# Nanobody side chains at the surface of a bacterial STAS domain

A surface that mixes exposed hydrocarbon with polar groups poses a twofold problem: a binder must cover the nonpolar side chains while replacing the hydrogen bonds that nearby polar groups make with water. The site considered here, on a bacterial STAS domain-containing protein, is such a surface, built from helices and adjoining loops. All structures and binding effects described here are computed, not measured.

Target sequence: MKSVPFSVASRLVGDAAVIYPKGYLNNLSGESLVKECGIYIGRGITKIVVNFSETDLINSIGISLLLQIIEDLKNIKGTICCTNMSKFLRDTFKMLGLIQYMVVFPVESDALKYLKSGKV

Starting nanobody sequence: DVQLVESGGGLVQPGGSLRLSCAASGFTIRDYIMGWFRQAPGKEREFIGSINGSAGRIFYAVSEKGRFTISRDNSKNTLYLQMNSLRPEDTAVYYCAAIFIDGRRREIYWGQGTLVTVSS

Predicted complex (target, then binder):
């Protein structure tokens, strides 16, 4: 089995960006994730969904880069939703207090519904 | 042997300040996610904030915004929590923790805690 190279894909859904990190969330994938989020933030997007369906491995550097994204969105009063997290990621994020800065859903569609309802 | 020893707790009046210390031995704090947590009587343990990696990225729980400051002194292998504008609801046992995350491995080491009581 070949190692899967890290990558980040994204799409715009209404006024929300959905970001898809793939692989091990470490220094390389974390930098790509920060860059991709920054592109949307630079366009005025303040609603970000990170779908973790293809990411269930993480290290301390990856966490540090995710914290940068959380802080960047906090500074512009934006919202981050996280979806499709493995139990390991959810437990780790809960332990580190990241859950307080995000809204967690099992699936992407729930996050998009939430973000749509919040514009009232 | 990994050991974390908190100190600096005590009785303080509302509006007052305290500086907590966490002296670490058996490992280098620079290489870990170092965190502060607290547990009020009858409540679950609550994340306060952390400092991560050699660059020293700091992350705070939303509830402690602006009142608490985390720092470290790598030469003394010591983590600090400066707490200002203390309120009675800050009364708790305060714990430091050393957190190691790599891939799917997560280990956490706790100190014994130091009691902070805020009352008039």
């Amino acid at each position: 089995m070949k190692s899967v190279p890290f990558s980040v894909a994204s799409r715009l859904v209404g006024d929300a960006a959905v970001i898809y990190p793939k692989g091990y969330l470490n220094n390389l994938s974390g930098e790509s994730l920060v860059k991709e989020c920054g592109i949307y933030i630079g366009r005025g997007i303040t609603k970000i969904v990170v779908n973790f369906s293809e990411t269930d491995l993480i290290n301390s550097i990856g966490i540090s880069l995710l914290l940068q994204i959380i802080e960047d969105l906090k500074n512009i009063k934006g919202t981050i939703c996280c979806t499709n997290m493995s139990k390991f990621l959810r437990d780790t994020f809960k332990m580190l207090g990241l859950i307080q800065y995000m809204v967690v859903f099992p699936v992407e569609s729930d996050a998009l519904k939430y973000l749509k309802s919040g514009k009232v | 042997d990994v050991q974390l020893v908190e100190s600096g707790g005590g009785l303080v009046q509302p509006g007052g300040s305290l500086r907590l210390s966490c002296a670490a031995s058996g490992f280098t704090i620079r290489d870990y996610i170092m965190g502060w947590f607290r547990q009020a009587p009858g409540k679950e343990r609550e994340f306060i904030g952390s400092i991560n990696g050699s660059a020293g990225r700091i992350f705070y729980a939303v509830s402690e915004k602006g009142r608490f400051t985390i720092s470290r002194d790598n030469s003394k292998n010591t983590l600090y929590l400066q707490m200002n504008s203390l309120r009675p609801e800050d009364t708790a046992v305060y714990y430091c923790a050393a957190i190691f995350i790599d891939g799917r491995r997560r280990e956490i080491y706790w100190g014994q805690g130091t009691l902070v009581t805020v009352s008039s």

Residues are numbered sequentially along each chain, not by an antibody convention. Each design is made from, and compared with, the best design so far, called the parent. All mutations are in the binder.

## CDR2 and CDR3 across the helical face

Design 1 introduces N52Y in CDR2 and I108V in CDR3, and predicted binding is greatly improved. N52 only grazes target S64, whereas the tyrosine lies against target I63, S64 and L67. Valine keeps the isoleucine's contact with target M95, which binder F37 now also reaches. Fuller coverage of the helix by the ring is a plausible cause, although the mutations are not tested separately. Both are carried forward.

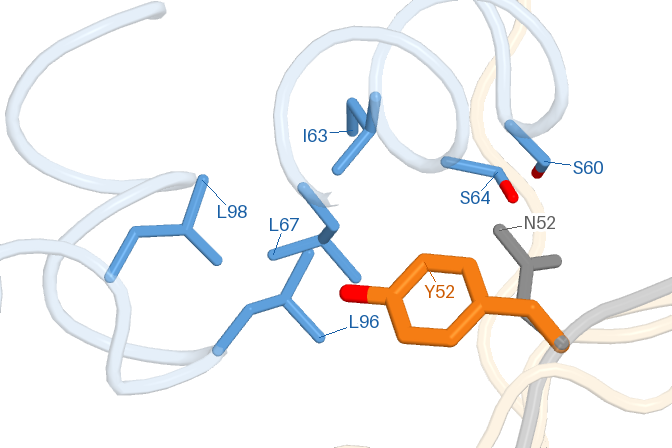
N52Y near target I63, S64 and L67, with the old side chain gray, the new one orange and target residues blue. The close-ups each come from a single predicted structure, whose polar contacts are dashed; the text counts only contacts that most of the models share.

Design 2, with R57E in CDR2 and R104Y in CDR3, is expected to be a much weaker binder. The parent's R57 hydrogen-bonds to target S64 and Q68, rests on L67 and forms a salt bridge with E71. Glutamate, shorter and opposite in charge, makes no lasting contact. Y104 still touches target L57 but lacks the arginine's salt bridge to target D56. Either loss may contribute, and the parent is kept.

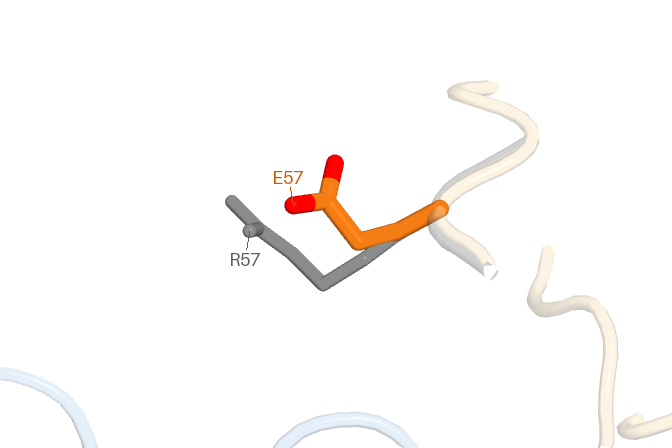
R57E, with the old binder laid onto the new pose and no target residue close enough to draw.

Design 3 combines R57Q with I99R in CDR3, and predicted binding is sharply reduced. The variant cannot be placed reliably on the target, so its contacts are unknown. Glutamine lacks the reach and charge of R57, and I99R puts a charge where isoleucine meets the nonpolar target M95; either could be unfavorable.

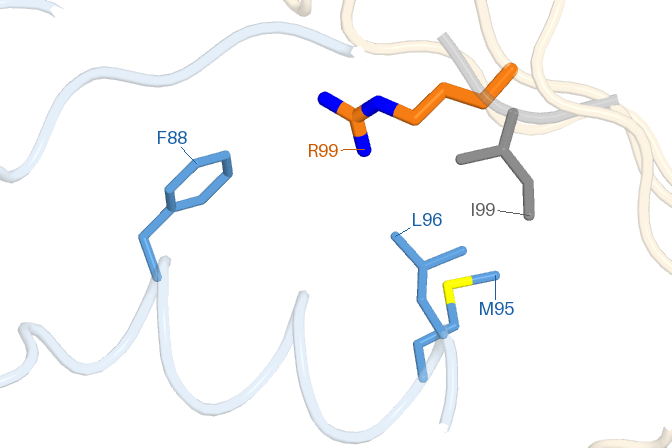
I99R, laid onto the parent's pose, near target F88, M95 and L96.

With Y52F and I99T, design 4 is expected to be a far weaker binder. Phenylalanine contacts target S60 and S64, giving up the tyrosine's hold on I63 and L67, while the smaller, more polar T99 touches target L96 instead of M95. Binder R57 also slips off target L67. The tyrosine hydroxyl may help orient the ring, but its effect cannot be separated from that of I99T.

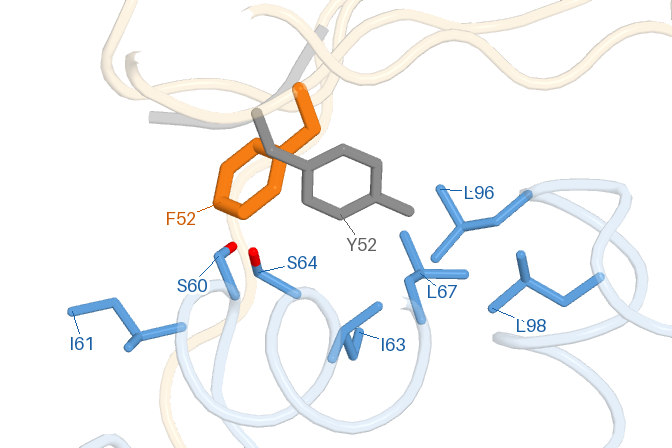
Y52F beside target S60, I63, S64 and L67.

Design 5 carries Y52K and R104G, and its predicted binding is greatly reduced. No dependable model of the complex emerges. A flexible, charged lysine is probably a poor substitute for a ring lying on target I63 and L67, and glycine removes the side chain that pairs with target D56.

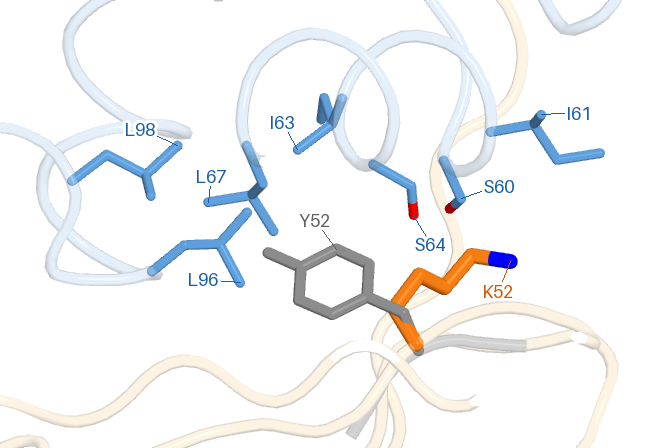
Y52K with target I63, S64, L67 and neighboring residues.

F59L in CDR2 and I101Q in CDR3 give design 6, which is expected to be a much weaker binder. In the parent, F59 sits against target L67, G97, L98 and Y101, while I101 lies on target I58, N59 and I63. The variant's placement is uncertain, so poorer nonpolar packing, from the lost ring or the added amide, is only an inference. Design 1 remains the parent.

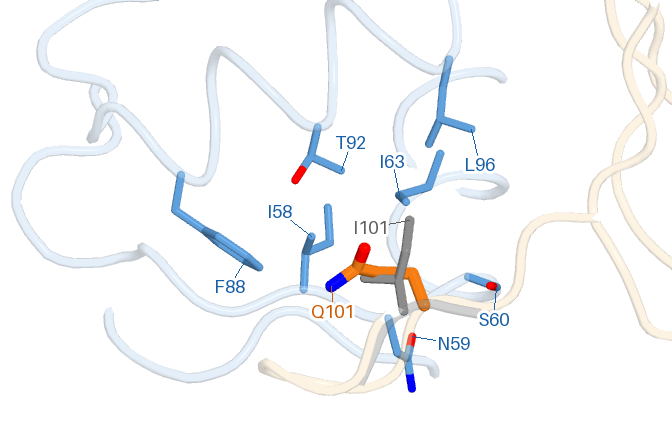
I101Q among target I58, N59, S60 and I63.

## The loop edge and the neighboring helices

Design 7 makes the CDR3 mutations D102R and R106H, and predicted binding is strongly reduced. D102 hydrogen-bonds to target Y24, whereas R102 merely brushes target I58. H106 retains the arginine's contact with target F88 and hydrogen bond to T92, and also reaches M95. Elsewhere, binder F37 leaves target M95 and binder F59 leaves target G97. The altered charges may matter, but the local contacts do not explain so large a drop.

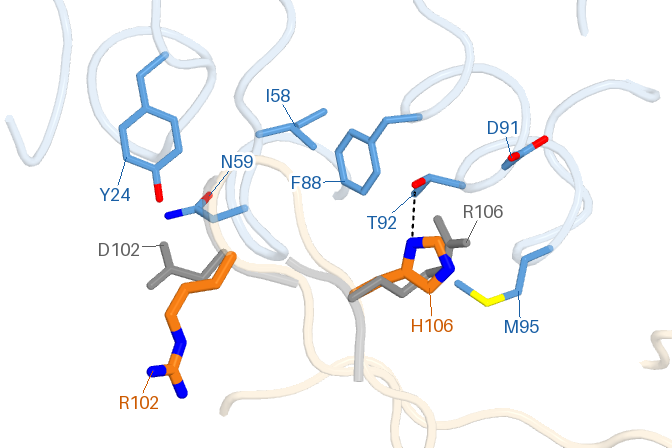
R106H and D102R near target Y24, I58, F88, T92 and M95.

For design 8, bearing R57I and D102W, predicted binding is reduced. Isoleucine preserves the contact with target L67 but cannot reproduce the arginine's polar bonds to S64, Q68 and E71. Tryptophan leans on target N59 in place of the aspartate's bond to Y24. The result suggests, without isolating it, that binder position 57 contributes more than nonpolar contact.

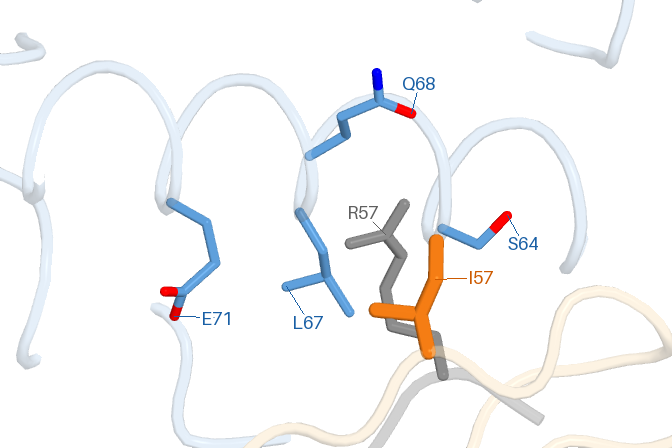
R57I facing target S64, L67, Q68 and E71.

Design 9 pairs Y52N with R106K and is expected to be a far weaker binder. The restored asparagine hydrogen-bonds to the backbone of target S60 and touches S64, but no longer reaches I63 or L67. Lysine stays on target F88 without the arginine's bond to T92. One reading is that a new hydrogen bond does not make up for the area the ring covers.

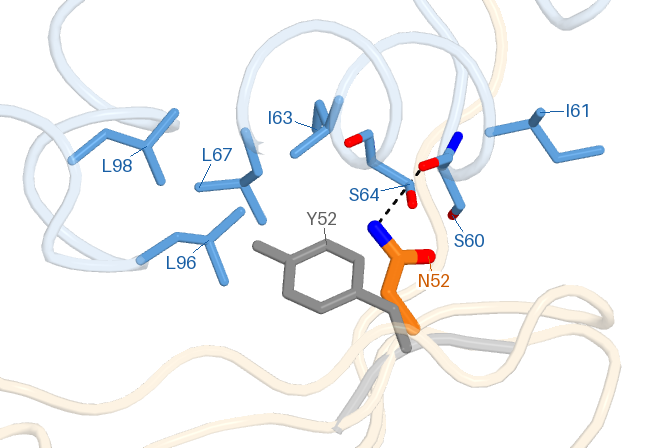
Y52N alongside target S60, I63, S64 and L67.

In design 10, F59I accompanies G103L in CDR3, and predicted binding is reduced. Isoleucine holds target L98 and Y101 but loses L67 and G97, suggesting that it spans this patch less well than phenylalanine. L103 keeps the glycine's backbone hydrogen bond with target I58, while packing replaces the bond to target Y24. Either change could account for the decline.

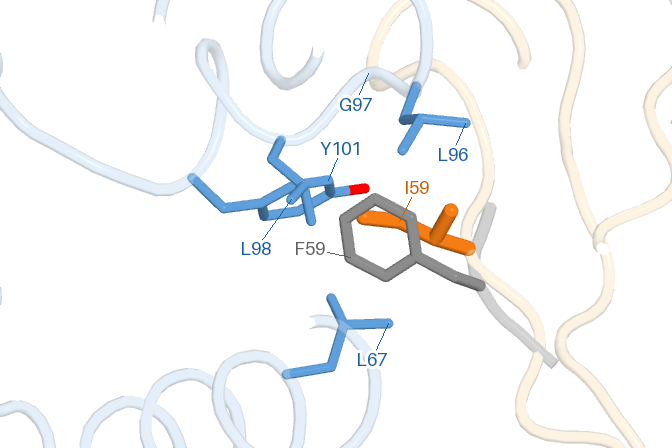
F59I next to target L67, G97, L98 and Y101.

Design 11, carrying I33P in CDR1 and D102T, is expected to be a much weaker binder. I33 touches target S60 and L96, proline only L96. Threonine skims target Y24 without the aspartate's hydrogen bond. Binder R57 also loses its bonds to target S64 and its contact with L67, so the constrained proline may disturb how neighboring loops sit. The parent is still design 1.

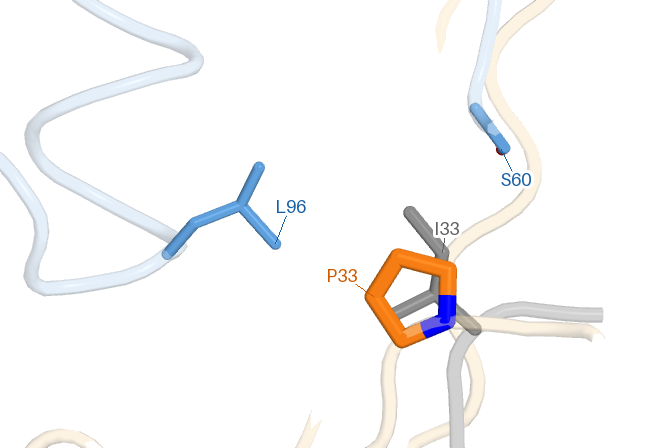
I33P with target S60 and L96.

Design 12 introduces F100K and D102E in CDR3, and predicted binding is improved. F100 has no persistent target contact, and K100 only grazes target S60. E102 gives up the aspartate's hydrogen bond to target Y24, which therefore appears dispensable. The gains lie nearby: binder I99 reaches target L96, and binder I101 adds contact with target F88 and a backbone hydrogen bond to S60. The pair may help the loop settle, and both mutations are carried forward.

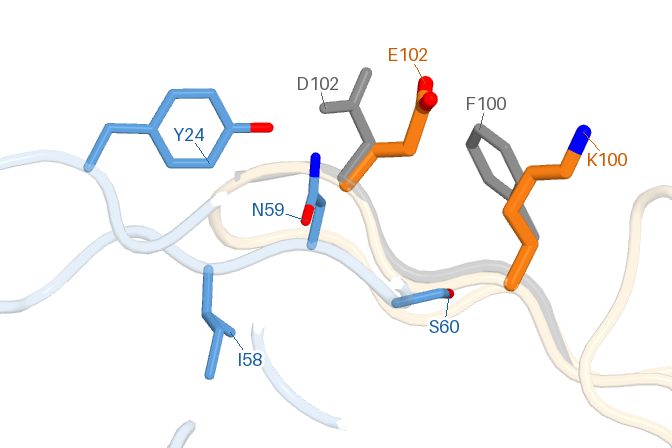
D102E and F100K near target Y24, I58, N59 and S60.

## The nonpolar patch and its polar rim

With I33A and F59V, design 13 has greatly reduced predicted binding. Alanine loses the isoleucine's contact with target S60 and scarcely reaches L96. Valine retains target L67 and Y101 but not G97 or L98. Binder Y52 gains contacts with target L96, while binder W110 parts from target M95. Shrinking both side chains probably leaves the nonpolar patch poorly covered.

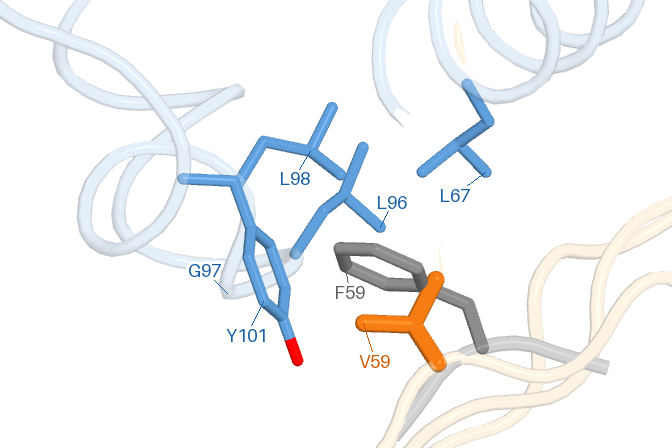
F59V beside target L67, G97, L98 and Y101.

Design 14 combines R106K and E107D in CDR3, and predicted binding is essentially unchanged. Lysine again keeps target F88 and loses the hydrogen bond to T92, and neither acid at binder position 107 steadily engages the target. This tolerance points to Y52N as the likelier cause of the drop in design 9, although the parents differ. Neither mutation is retained.

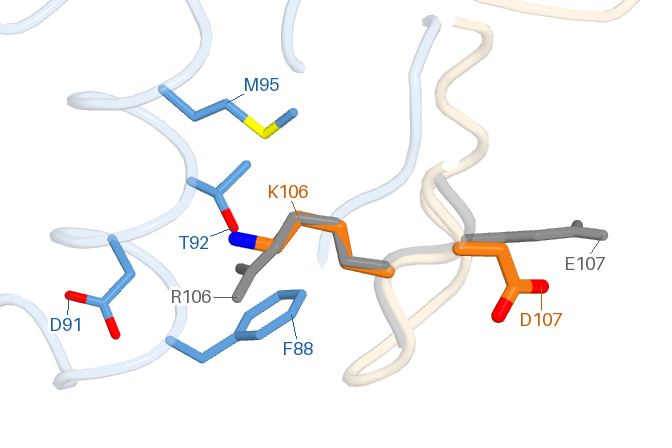
R106K and E107D with target F88, D91, T92 and M95.

I101V and E107D, in design 15, leave predicted binding about the same. Valine loses the isoleucine's contact with target T92 but keeps I58, N59, I63 and F88, along with the backbone hydrogen bonds to S60. D107 again finds no steady partner. A slightly smaller branched side chain seems sufficient at binder position 101, but design 12 stays the parent.

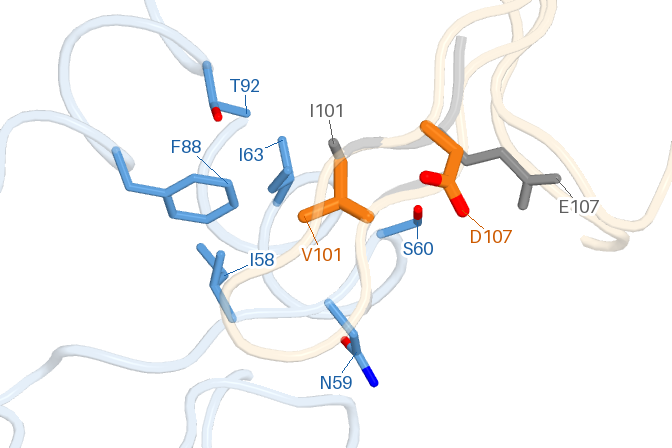
I101V and E107D with target I58, S60, I63, F88 and T92.

Design 16 joins F59I to G103Y and is expected to be a weaker binder. As in design 10, isoleucine loses target L67 and G97. Tyrosine lies against target M1 and Y24 and preserves the backbone bond with I58, but not the glycine's bond to Y24. Because both designs contain F59I, the effect of enlarging binder position 103 remains unresolved.

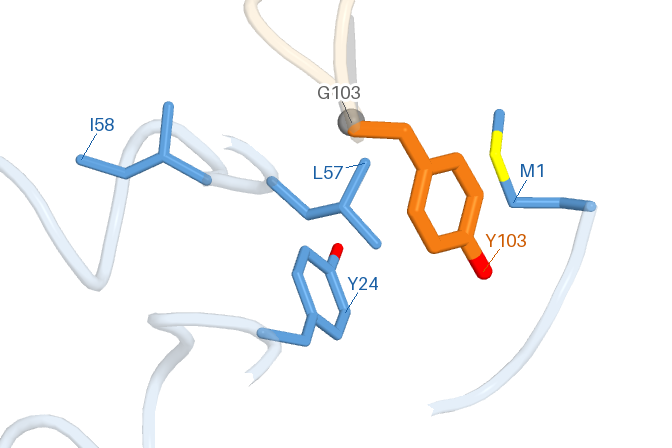
G103Y near target M1, Y24, L57 and I58.

For design 17, with I101D and R106L, predicted binding is greatly reduced. The binder adopts a different pose. D101 hydrogen-bonds to target S60 but makes none of the isoleucine's packing contacts, and residue 106 moves from target F88 and T92 to I58, N59 and S60. The cost of burying a carboxylate among nonpolar side chains may drive the rearrangement, though R106L could contribute.

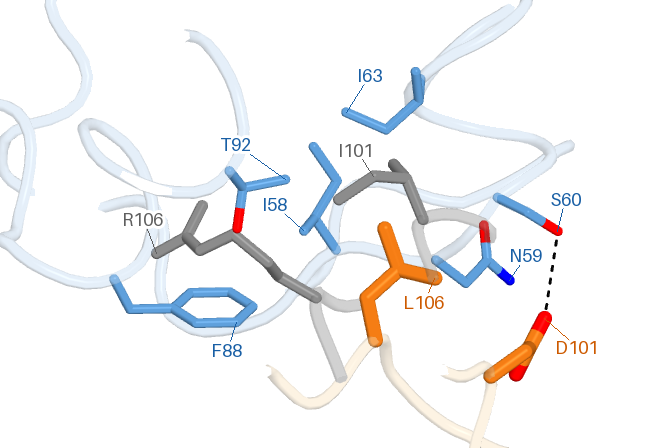
R106L and I101D near target I58, N59, S60 and F88, with the old binder laid onto the new pose.

Design 18, containing R57Y and R104K, is expected to be a weaker binder. Tyrosine keeps target L67 and hydrogen-bonds to E71, but lacks the arginine's bonds to S64 and Q68. Lysine preserves both the salt bridge with target D56 and the contact with L57, making R57Y the more likely cause.

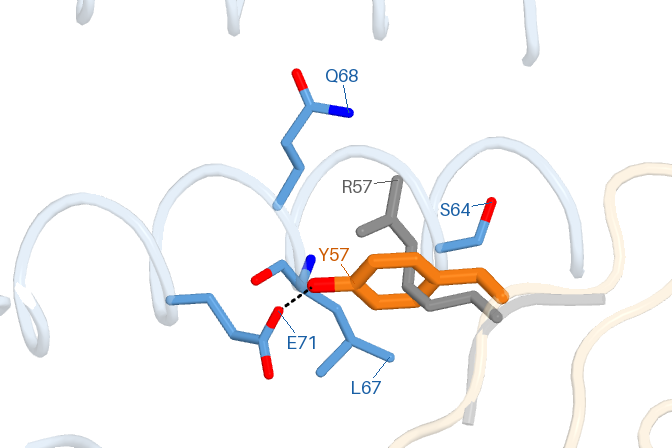
R57Y facing target S64, L67, Q68 and E71.

## The interface as a whole

Design 12 is the best overall. It carries N52Y, F100K, D102E and I108V, its interface is modelled with confidence, and it is expected to be a much stronger binder than the starting nanobody.

Final nanobody sequence: DVQLVESGGGLVQPGGSLRLSCAASGFTIRDYIMGWFRQAPGKEREFIGSIYGSAGRIFYAVSEKGRFTISRDNSKNTLYLQMNSLRPEDTAVYYCAAIKIEGRRREVYWGQGTLVTVSS

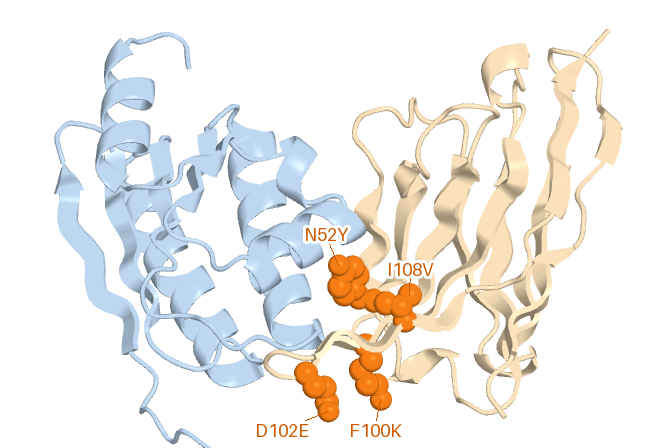
The final complex, with the target pale blue, the binder pale orange and side chains that differ from the start as orange spheres.

The predictions favor broad nonpolar coverage bordered by long polar side chains, although paired mutations make each assignment an inference. In CDR2, they favor tyrosine at position 52 over target I63 and L67, arginine at 57 bonding to target S64 and Q68, and phenylalanine at 59 spanning target L67, G97, L98 and Y101. Binder I33, I99 and V108, with framework F37, F47 and W110, supply nonpolar cover for target M95 and L96.

In CDR3, the predictions favor isoleucine or valine at 101, backbone hydrogen bonds to target I58 and S60, and a positive side chain at 104 opposite target D56. Lysine at 100 and glutamate at 102 are favored as a pair, glycine remains the safest choice at 103, and conservative changes at 106 and 107 can be tolerated. The changes to avoid, on these predictions, are shrinking the side chains at binder positions 33 and 59, replacing Y52 or R57, and placing polar or charged groups at 99 or 101.